The target was a 4Fe-4S binding protein.

Target sequence: MASAGFDKEFSLKRCEVFVNEEFCKGCGICVHFCPREAIVLSEDFNSKGVNVPVPAHMEKCTGCRLCELYCPDFAIAVQEVT

Starting antibody Fv, numbered sequentially along each chain: VH: QVQLQQSRAELARPGASVKMSCKASGYDFTSYNMQWVKQRPGQALEWIGYIMPSNGATKNNQKFKDKATLTADKSSSTAYMQLSSLTSDDSAVYYCARSRGGIWYWGQGTTLTVSS VL: DIVLTQSPAILSVTPGDSVSLSCRASQSISSKLHWYQQRSHESPRLLITYATSLKSGIPSRFSGNGSGTDFTLNINSVETEDFGMYFCQQSRSNPKTFGGGTKLEIK

Modelled complex:
Amino acid sequence: MASAGFDKEFSLKRCEVFVNEEFCKGCGICVHFCPREAIVLSEDFNSKGVNVPVPAHMEKCTGCRLCELYCPDFAIAVQEVT
Amino acid sequence: QVQLQQSRAELARPGASVKMSCKASGYDFTSYNMQWVKQRPGQALEWIGYIMPSNGATKNNQKFKDKATLTADKSSSTAYMQLSSLTSDDSAVYYCARSRGGIWYWGQGTTLTVSS
Amino acid sequence: DIVLTQSPAILSVTPGDSVSLSCRASQSISSKLHWYQQRSHESPRLLITYATSLKSGIPSRFSGNGSGTDFTLNINSVETEDFGMYFCQQSRSNPKTFGGGTKLEIK
Repeated sequence: MASAGFDKEFSLKRCEVFVNEEFCKGCGICVHFCPREAIVLSEDFNSKGVNVPVPAHMEKCTGCRLCELYCPDFAIAVQEVT
Repeated sequence: QVQLQQSRAELARPGASVKMSCKASGYDFTSYNMQWVKQRPGQALEWIGYIMPSNGATKNNQKFKDKATLTADKSSSTAYMQLSSLTSDDSAVYYCARSRGGIWYWGQGTTLTVSS
Repeated sequence: DIVLTQSPAILSVTPGDSVSLSCRASQSISSKLHWYQQRSHESPRLLITYATSLKSGIPSRFSGNGSGTDFTLNINSVETEDFGMYFCQQSRSNPKTFGGGTKLEIK
């Protein structure tokens, strides 16, 4: 149970998610595969006419980086804070 | 630090037009949408619409499509809202808000008084 | 348009009381409901995004729950700076709409 001892990761580990809207095509793959539902798709279009991911529930993020891994456009990144 | 500085209070006569501004600083102006909201005393806030500053495209509440015109100037990082054919119902506080999804950062508001 | 109905309209309490404010949507808005505070003569202040997520810098005595049509803002142990107006806002559908608000006032 790798997360138990340092599984204070919810309470001690903070992550931020950054979206590069110039690269994002709004495919929603990152939202679909986020196991913690920490990101959602925006209801508003950006200037490229797409719905980009929003880091709505960052308190749920574990820093697994699956969103980063699965993004075909390299438009999303995870950064640990603190 | 993010700051939205809205233009000063306006006094106008019925039938006139006004153009109010929302100057952004502390972030990349073209990377976020700019929302506009109307607040009359004792009434619920009303969404007017938003502008996408990088290309000037807008989404407007149908209720305001003939009342409000949204524009943006990238070189000055300023969003504008023009209200036309003013009536007493247009007397309100108007807010701009930078947005990404449901996460909004609000300006201080501009009060418009339409005196008949 | 999606109508948001807030209740009660006025809530009179003493500092230290715990309260719950209700927002009900006329149709499902999933979790796309946001809570605001507005003190007299101030801009709206975002408290809770997406029904449950506390915005950074907001005291932990605020919490939100709900999904679909029924949403609640909770304030545990009200402090004197908490008095003012509270409204909900939905972002599920355009036009975006706001509730009529609940005034939290000192008893």

All structures and binding outcomes described here were computed predictions, not measured results.

The first variant, heavy M52H + heavy K59F + light K96Q, was strongly disfavored by the calculation relative to the starting design, the initial reference. Heavy Met52 had rested against target Phe45, Asn46 and Ser47, heavy Lys59 against target Phe45, and light Lys96 had formed a salt bridge with target Asp44. The variant could not be placed reliably on the target. Losing the charge pair was a plausible cause, though the three edits could not be separated.

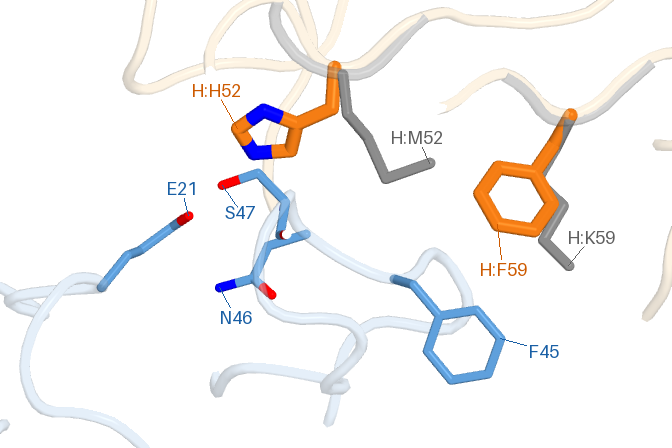
Heavy M52H + heavy K59F overlaid on the reference pose, with old side chains gray, new ones orange, and target Glu21, Phe45, Asn46 and Ser47 blue. The close-ups each come from a single predicted structure, whose polar contacts are dashed; the text follows the consensus of the predictions, so the two can differ.

Heavy Y50K + heavy R100K was expected to reduce affinity sharply. In the reference, heavy Tyr50 lay against target Asp44 and hydrogen-bonded to the backbone of Phe45, while heavy Arg100 paired with target Glu21. No dependable complex emerged with the two lysines, suggesting that positive charge alone was not enough near these acidic residues, and that side-chain shape also mattered.

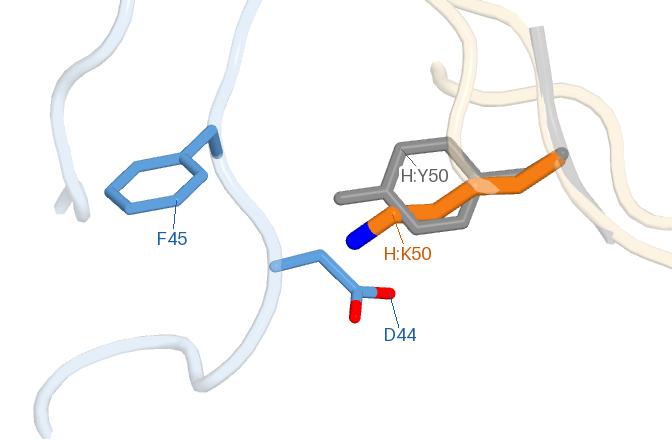
Heavy Y50K overlaid on the reference pose, beside target Asp44 and Phe45.

With heavy R100L + light S91F, predicted affinity was much lower. Leucine could not keep the salt bridge from heavy Arg100 to target Glu21, and phenylalanine put a bulky ring where light Ser91 had only grazed target Glu43. The binding geometry was left uncertain, but either nonpolar group may have been a poor neighbor for a carboxylate.

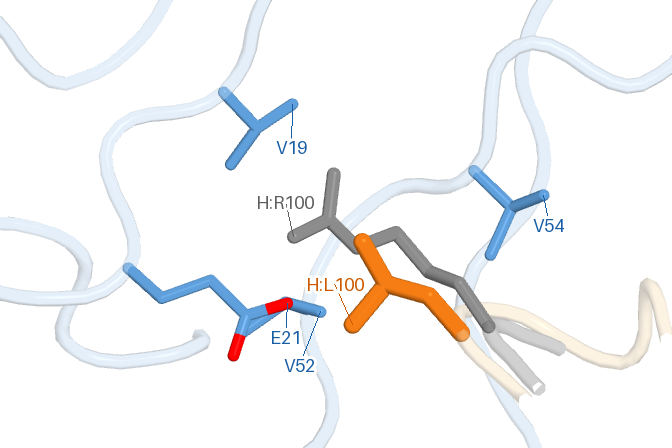
Heavy R100L on the reference pose, with target Val19, Glu21, Val52 and Val54.

Heavy A57N + heavy G101R was strongly favored by the calculation and became the reference. Heavy Gly101 had hardly reached the target, whereas arginine formed a salt bridge with target Glu21, hydrogen-bonded to the backbone of Val19 and packed against Glu21 and Val54. Heavy position 57 made no lasting contact before or after, so the long, charged arginine was the likelier source of the gain. Nearby, heavy Met52 lost contact with target Asn46 and Ser47, and the hydrogen bond to the Ser47 backbone passed from heavy Asn55 to heavy Ser54.

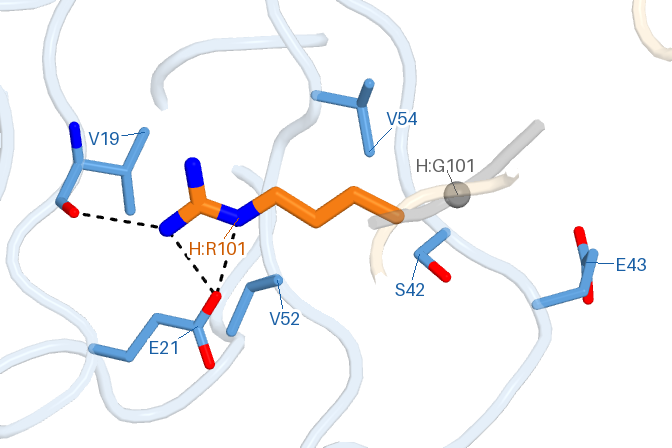
Heavy G101R among target Val19, Glu21, Glu43 and Val54.

Light S31N + light S53N was far less likely to bind, by the model. Light Ser53 had hydrogen-bonded to the backbone of target Ala56, and light Ser31 had brushed target Val40 and His57. Neither asparagine held a contact, the binder shifted, and light Tyr50 came away from target Val40. Although still polar, the larger side chains may not have fitted the same geometry.

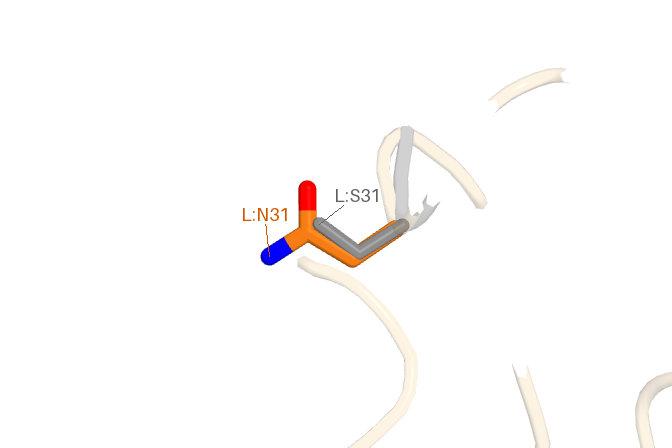
Light S31N, with the earlier binder overlaid on the variant's pose and no target residue near enough to draw.

Heavy R101T + light S31Y + light S53L was predicted to be very harmful. The model gave no trustworthy arrangement, leaving only the old contacts as clues. Threonine lacked the reach and charge that heavy Arg101 had used at target Val19 and Glu21, and leucine lacked the hydroxyl of light Ser53, the partner of target Ala56. Any effect of the tyrosine was hidden among these changes.

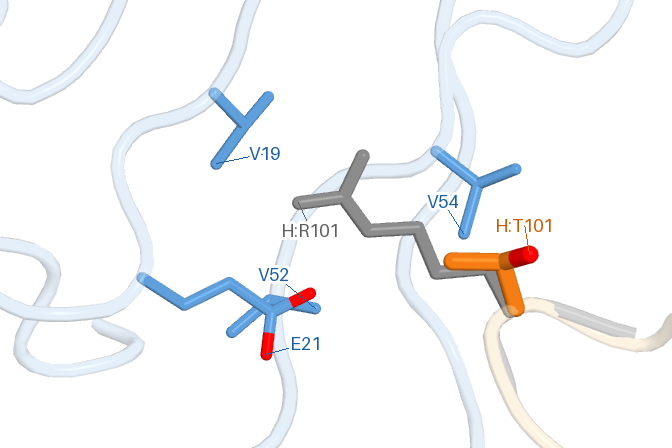
Heavy R101T on the reference pose, near target Val19, Glu21 and Val54.

The calculation heavily disfavored heavy N55S + light Y50L. Heavy Asn55 no longer had a stable contact in the reference, but light Tyr50 covered target Val40, Val54 and Ala56. Removing a broad ring from that nonpolar patch seemed the more probable cause, although there was no reliable structure of the variant to confirm it.

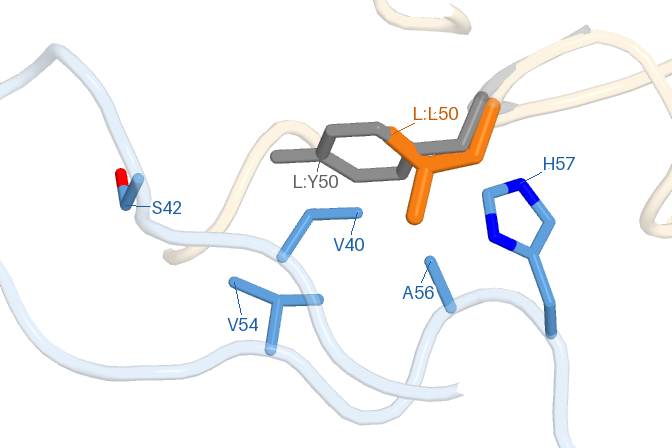
Light Y50L on the reference pose, facing target Val40, Val54, Ala56 and His57.

Heavy M52I + light S91G was expected to enhance affinity, and both edits were carried forward. Heavy Ile52 leaned on target Ser47, where methionine had leaned on Phe45. Light position 91 still only skimmed target Glu43, but light His34 now packed against that glutamate and hydrogen-bonded to it, while light Lys32 lost its salt bridge to it. Glycine may have made room for this exchange of partners, though neither edit was tested alone.

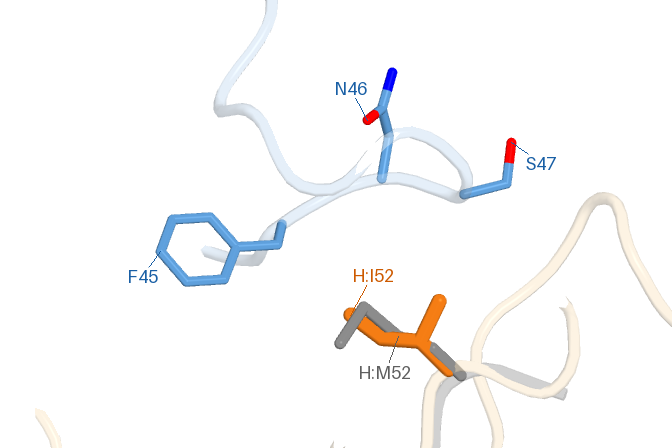
Heavy M52I beside target Phe45, Asn46 and Ser47.

Predicted affinity fell steeply with heavy S99L + light K96D. Light Lys96 had paired with target Asp44, so aspartate would probably have turned attraction into repulsion. Heavy Ser99 had sat just within reach of the same target residue, where leucine could have added crowding. The model did not settle on a binding mode.

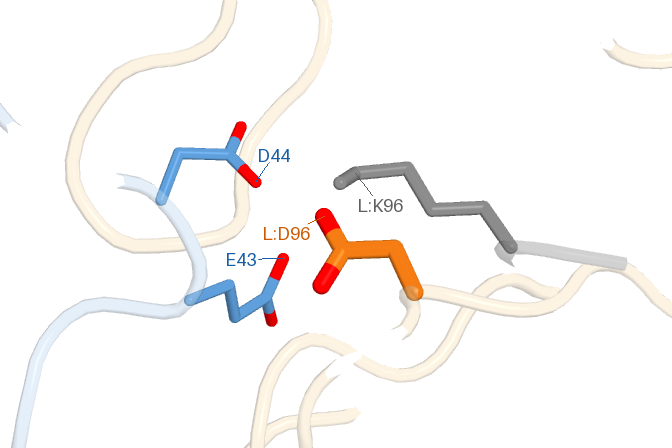
Light K96D overlaid on the reference pose, with target Glu43 and Asp44.

Heavy R101N + light K96R was much less likely to bind, by the model. Heavy Asn101 still touched target Val54 but lost the arginine's bonds to Glu21 and Val19. Light Arg96 kept the salt bridge to target Asp44 and even added packing and a backbone hydrogen bond at Glu43. This pointed to the loss of heavy Arg101 as the main cost, without proving the light-chain edit harmless.

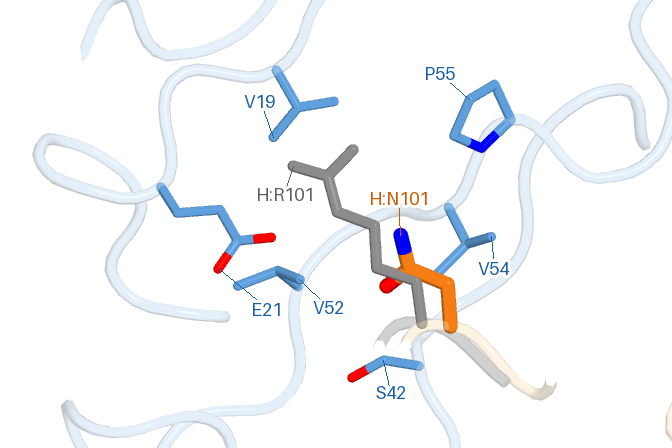
Heavy R101N with target Val19, Glu21, Val52 and Val54.

Heavy T30I + light S31W was predicted to be harmful. Heavy position 30 remained in marginal contact with target Ser47, while light Trp31 packed against target His57, which serine had only brushed. The contacts did not explain the decline, a reminder that extra packing need not improve a design.

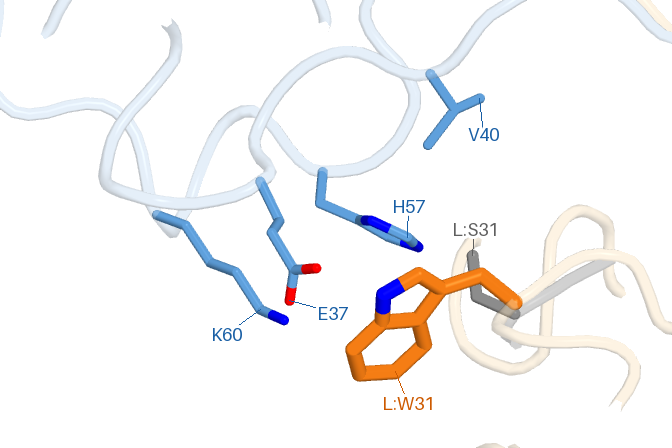
Light S31W near target Glu37, Val40, His57 and Lys60.

For heavy S54A + light K32Y + light N94Q, predicted affinity was higher, making this variant the reference. Light Tyr32 kept the lysine's contact with target Glu43 and its hydrogen bond to the Leu41 backbone, and added packing on Val40, as suits a ring tipped with a hydroxyl. Heavy Ala54 traded a backbone hydrogen bond for packing at target Ser47, and light Gln94 just reached target Asp44. Elsewhere, heavy Ile52 gained contact with target Phe45, and light Lys96 gained a salt bridge to target Glu43. The credit belonged to the edits as a group.

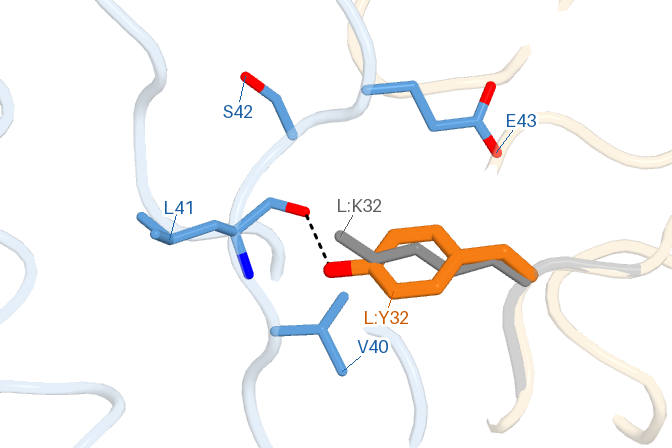
Light K32Y alongside target Val40, Leu41, Ser42 and Glu43.

Heavy N33L + heavy Y50F + light Y50M was expected to reduce affinity greatly. Heavy Asn33 and Tyr50 had both hydrogen-bonded to the backbone of target Phe45, and their replacements lacked the polar groups to do so. Methionine also removed the light-chain ring that spanned target Val40, Val54, Ala56 and His57. With no credible placement of the variant, either site or both could have been responsible.

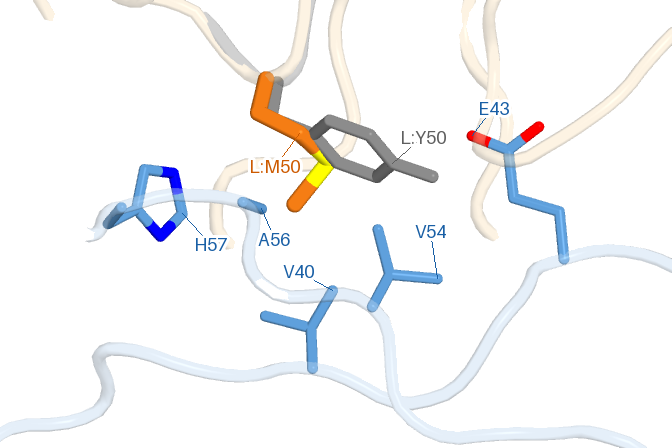
Light Y50M on the reference pose, with target Val40, Val54, Ala56 and His57.

Heavy F29V + heavy N33R + heavy P53L was strongly disfavored by the calculation. Heavy Arg33 kept the hydrogen bond to target Phe45 and added a salt bridge to Asp44. However, heavy Gln35 lost its hydrogen bond to that aspartate, and heavy Tyr50 lost its hold on both target residues, so the arginine may have displaced useful partners. Heavy positions 29 and 53 made no sustained target contact, but their edits could have altered loop shape.

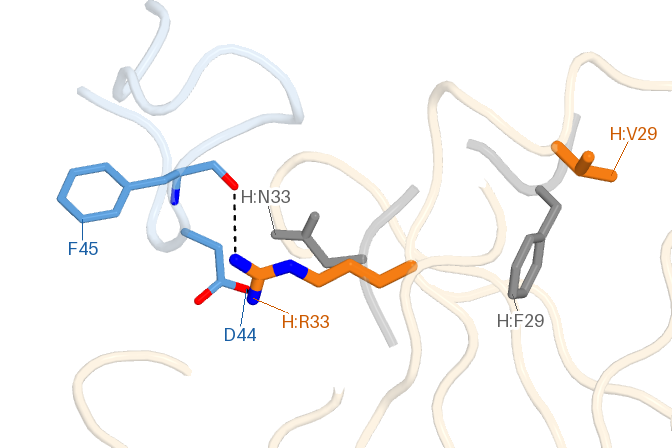
Heavy N33R + heavy F29V, shown with target Asp44 and Phe45.

Heavy I52P + light H34Y + light T52I lowered predicted affinity. Proline gave up the packing of heavy Ile52 on target Phe45 and Ser47. Light Tyr34 preserved the histidine's interactions with target Glu43, and light Ile52 made firmer contact with target His57. The clearest loss was therefore at the proline, which may also have constrained its loop.

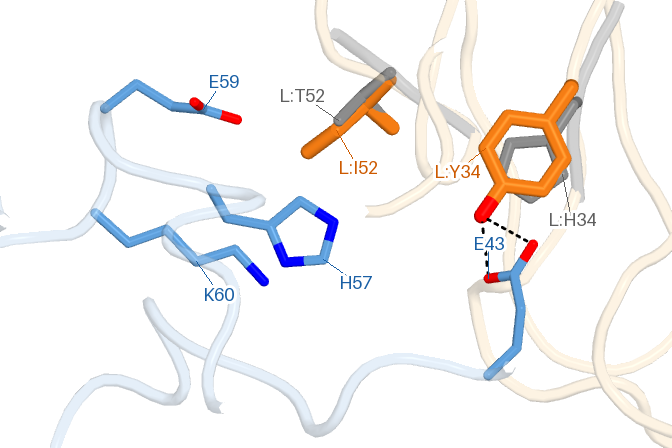
Light H34Y + light T52I with target Glu43, His57, Glu59 and Lys60.

Light Y32S + light Y50V was less likely to bind, by the model. Light Ser32 retained only a faint touch on target Glu43, losing Val40 and the Leu41 hydrogen bond. Light Val50 still met target Ala56 and His57, but no longer Val40 or Val54. The smaller side chains apparently could not cover the nonpolar surface that the tyrosines had shared.

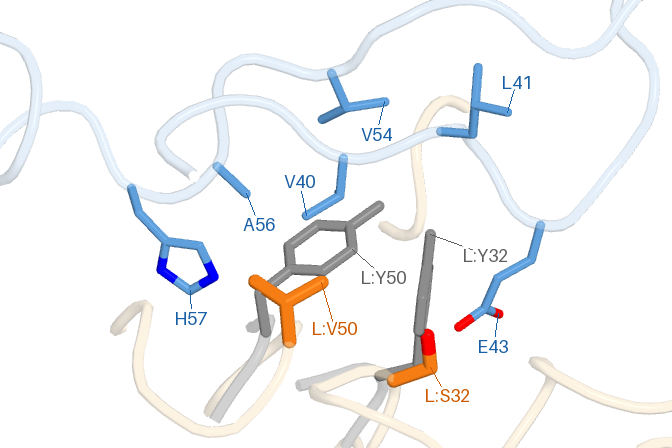
Light Y32S + light Y50V with target Val40, Leu41, Glu43, Val54, Ala56 and His57.

The best design overall carried heavy M52I + S54A + A57N + G101R and light K32Y + S91G + N94Q. Its predicted affinity was far higher than that of the starting design, and its interface was modelled with confidence.

Final sequence: VH: QVQLQQSRAELARPGASVKMSCKASGYDFTSYNMQWVKQRPGQALEWIGYIIPANGNTKNNQKFKDKATLTADKSSSTAYMQLSSLTSDDSAVYYCARSRRGIWYWGQGTTLTVSS VL: DIVLTQSPAILSVTPGDSVSLSCRASQSISSYLHWYQQRSHESPRLLITYATSLKSGIPSRFSGNGSGTDFTLNINSVETEDFGMYFCQQGRSQPKTFGGGTKLEIK

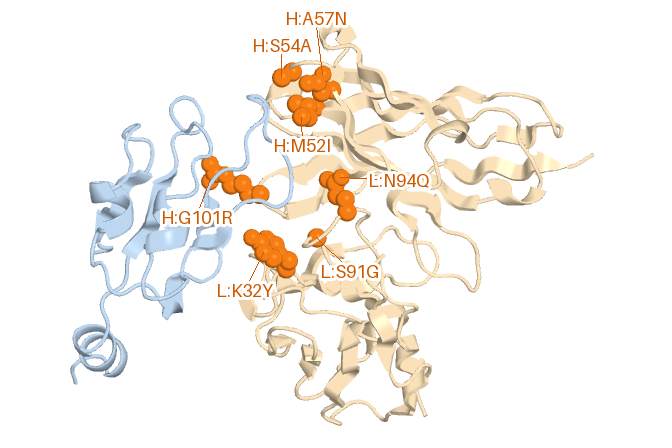
The whole final complex, with the target pale blue, the binder pale orange and side chains that differ from the start as orange spheres.

Taken together, the predictions favored well-placed positive charges facing the target's acidic residues: heavy Arg100 and Arg101 at Glu21, and light Lys96 at Glu43 and Asp44. They favored tyrosines at light positions 32 and 50 over the target's nonpolar patch around Val40, and compact nonpolar side chains, heavy Ile52 and Ala54, along its Phe45 to Ser47 loop. Hydrogen bonds completed the fit, with heavy Asn33, heavy Tyr50 and light Ser53 reaching the target backbone, and heavy Gln35 and light His34 meeting target Asp44 and Glu43, respectively.

The predictions disfavored variants that removed or reversed those charges, shrank the light-chain tyrosines or stripped away those backbone hydrogen bonds. Variants that enlarged light Ser31, or gained a salt bridge at the expense of existing partners, also fared poorly. Because every variant combined edits, these preferences for individual positions remained inferences.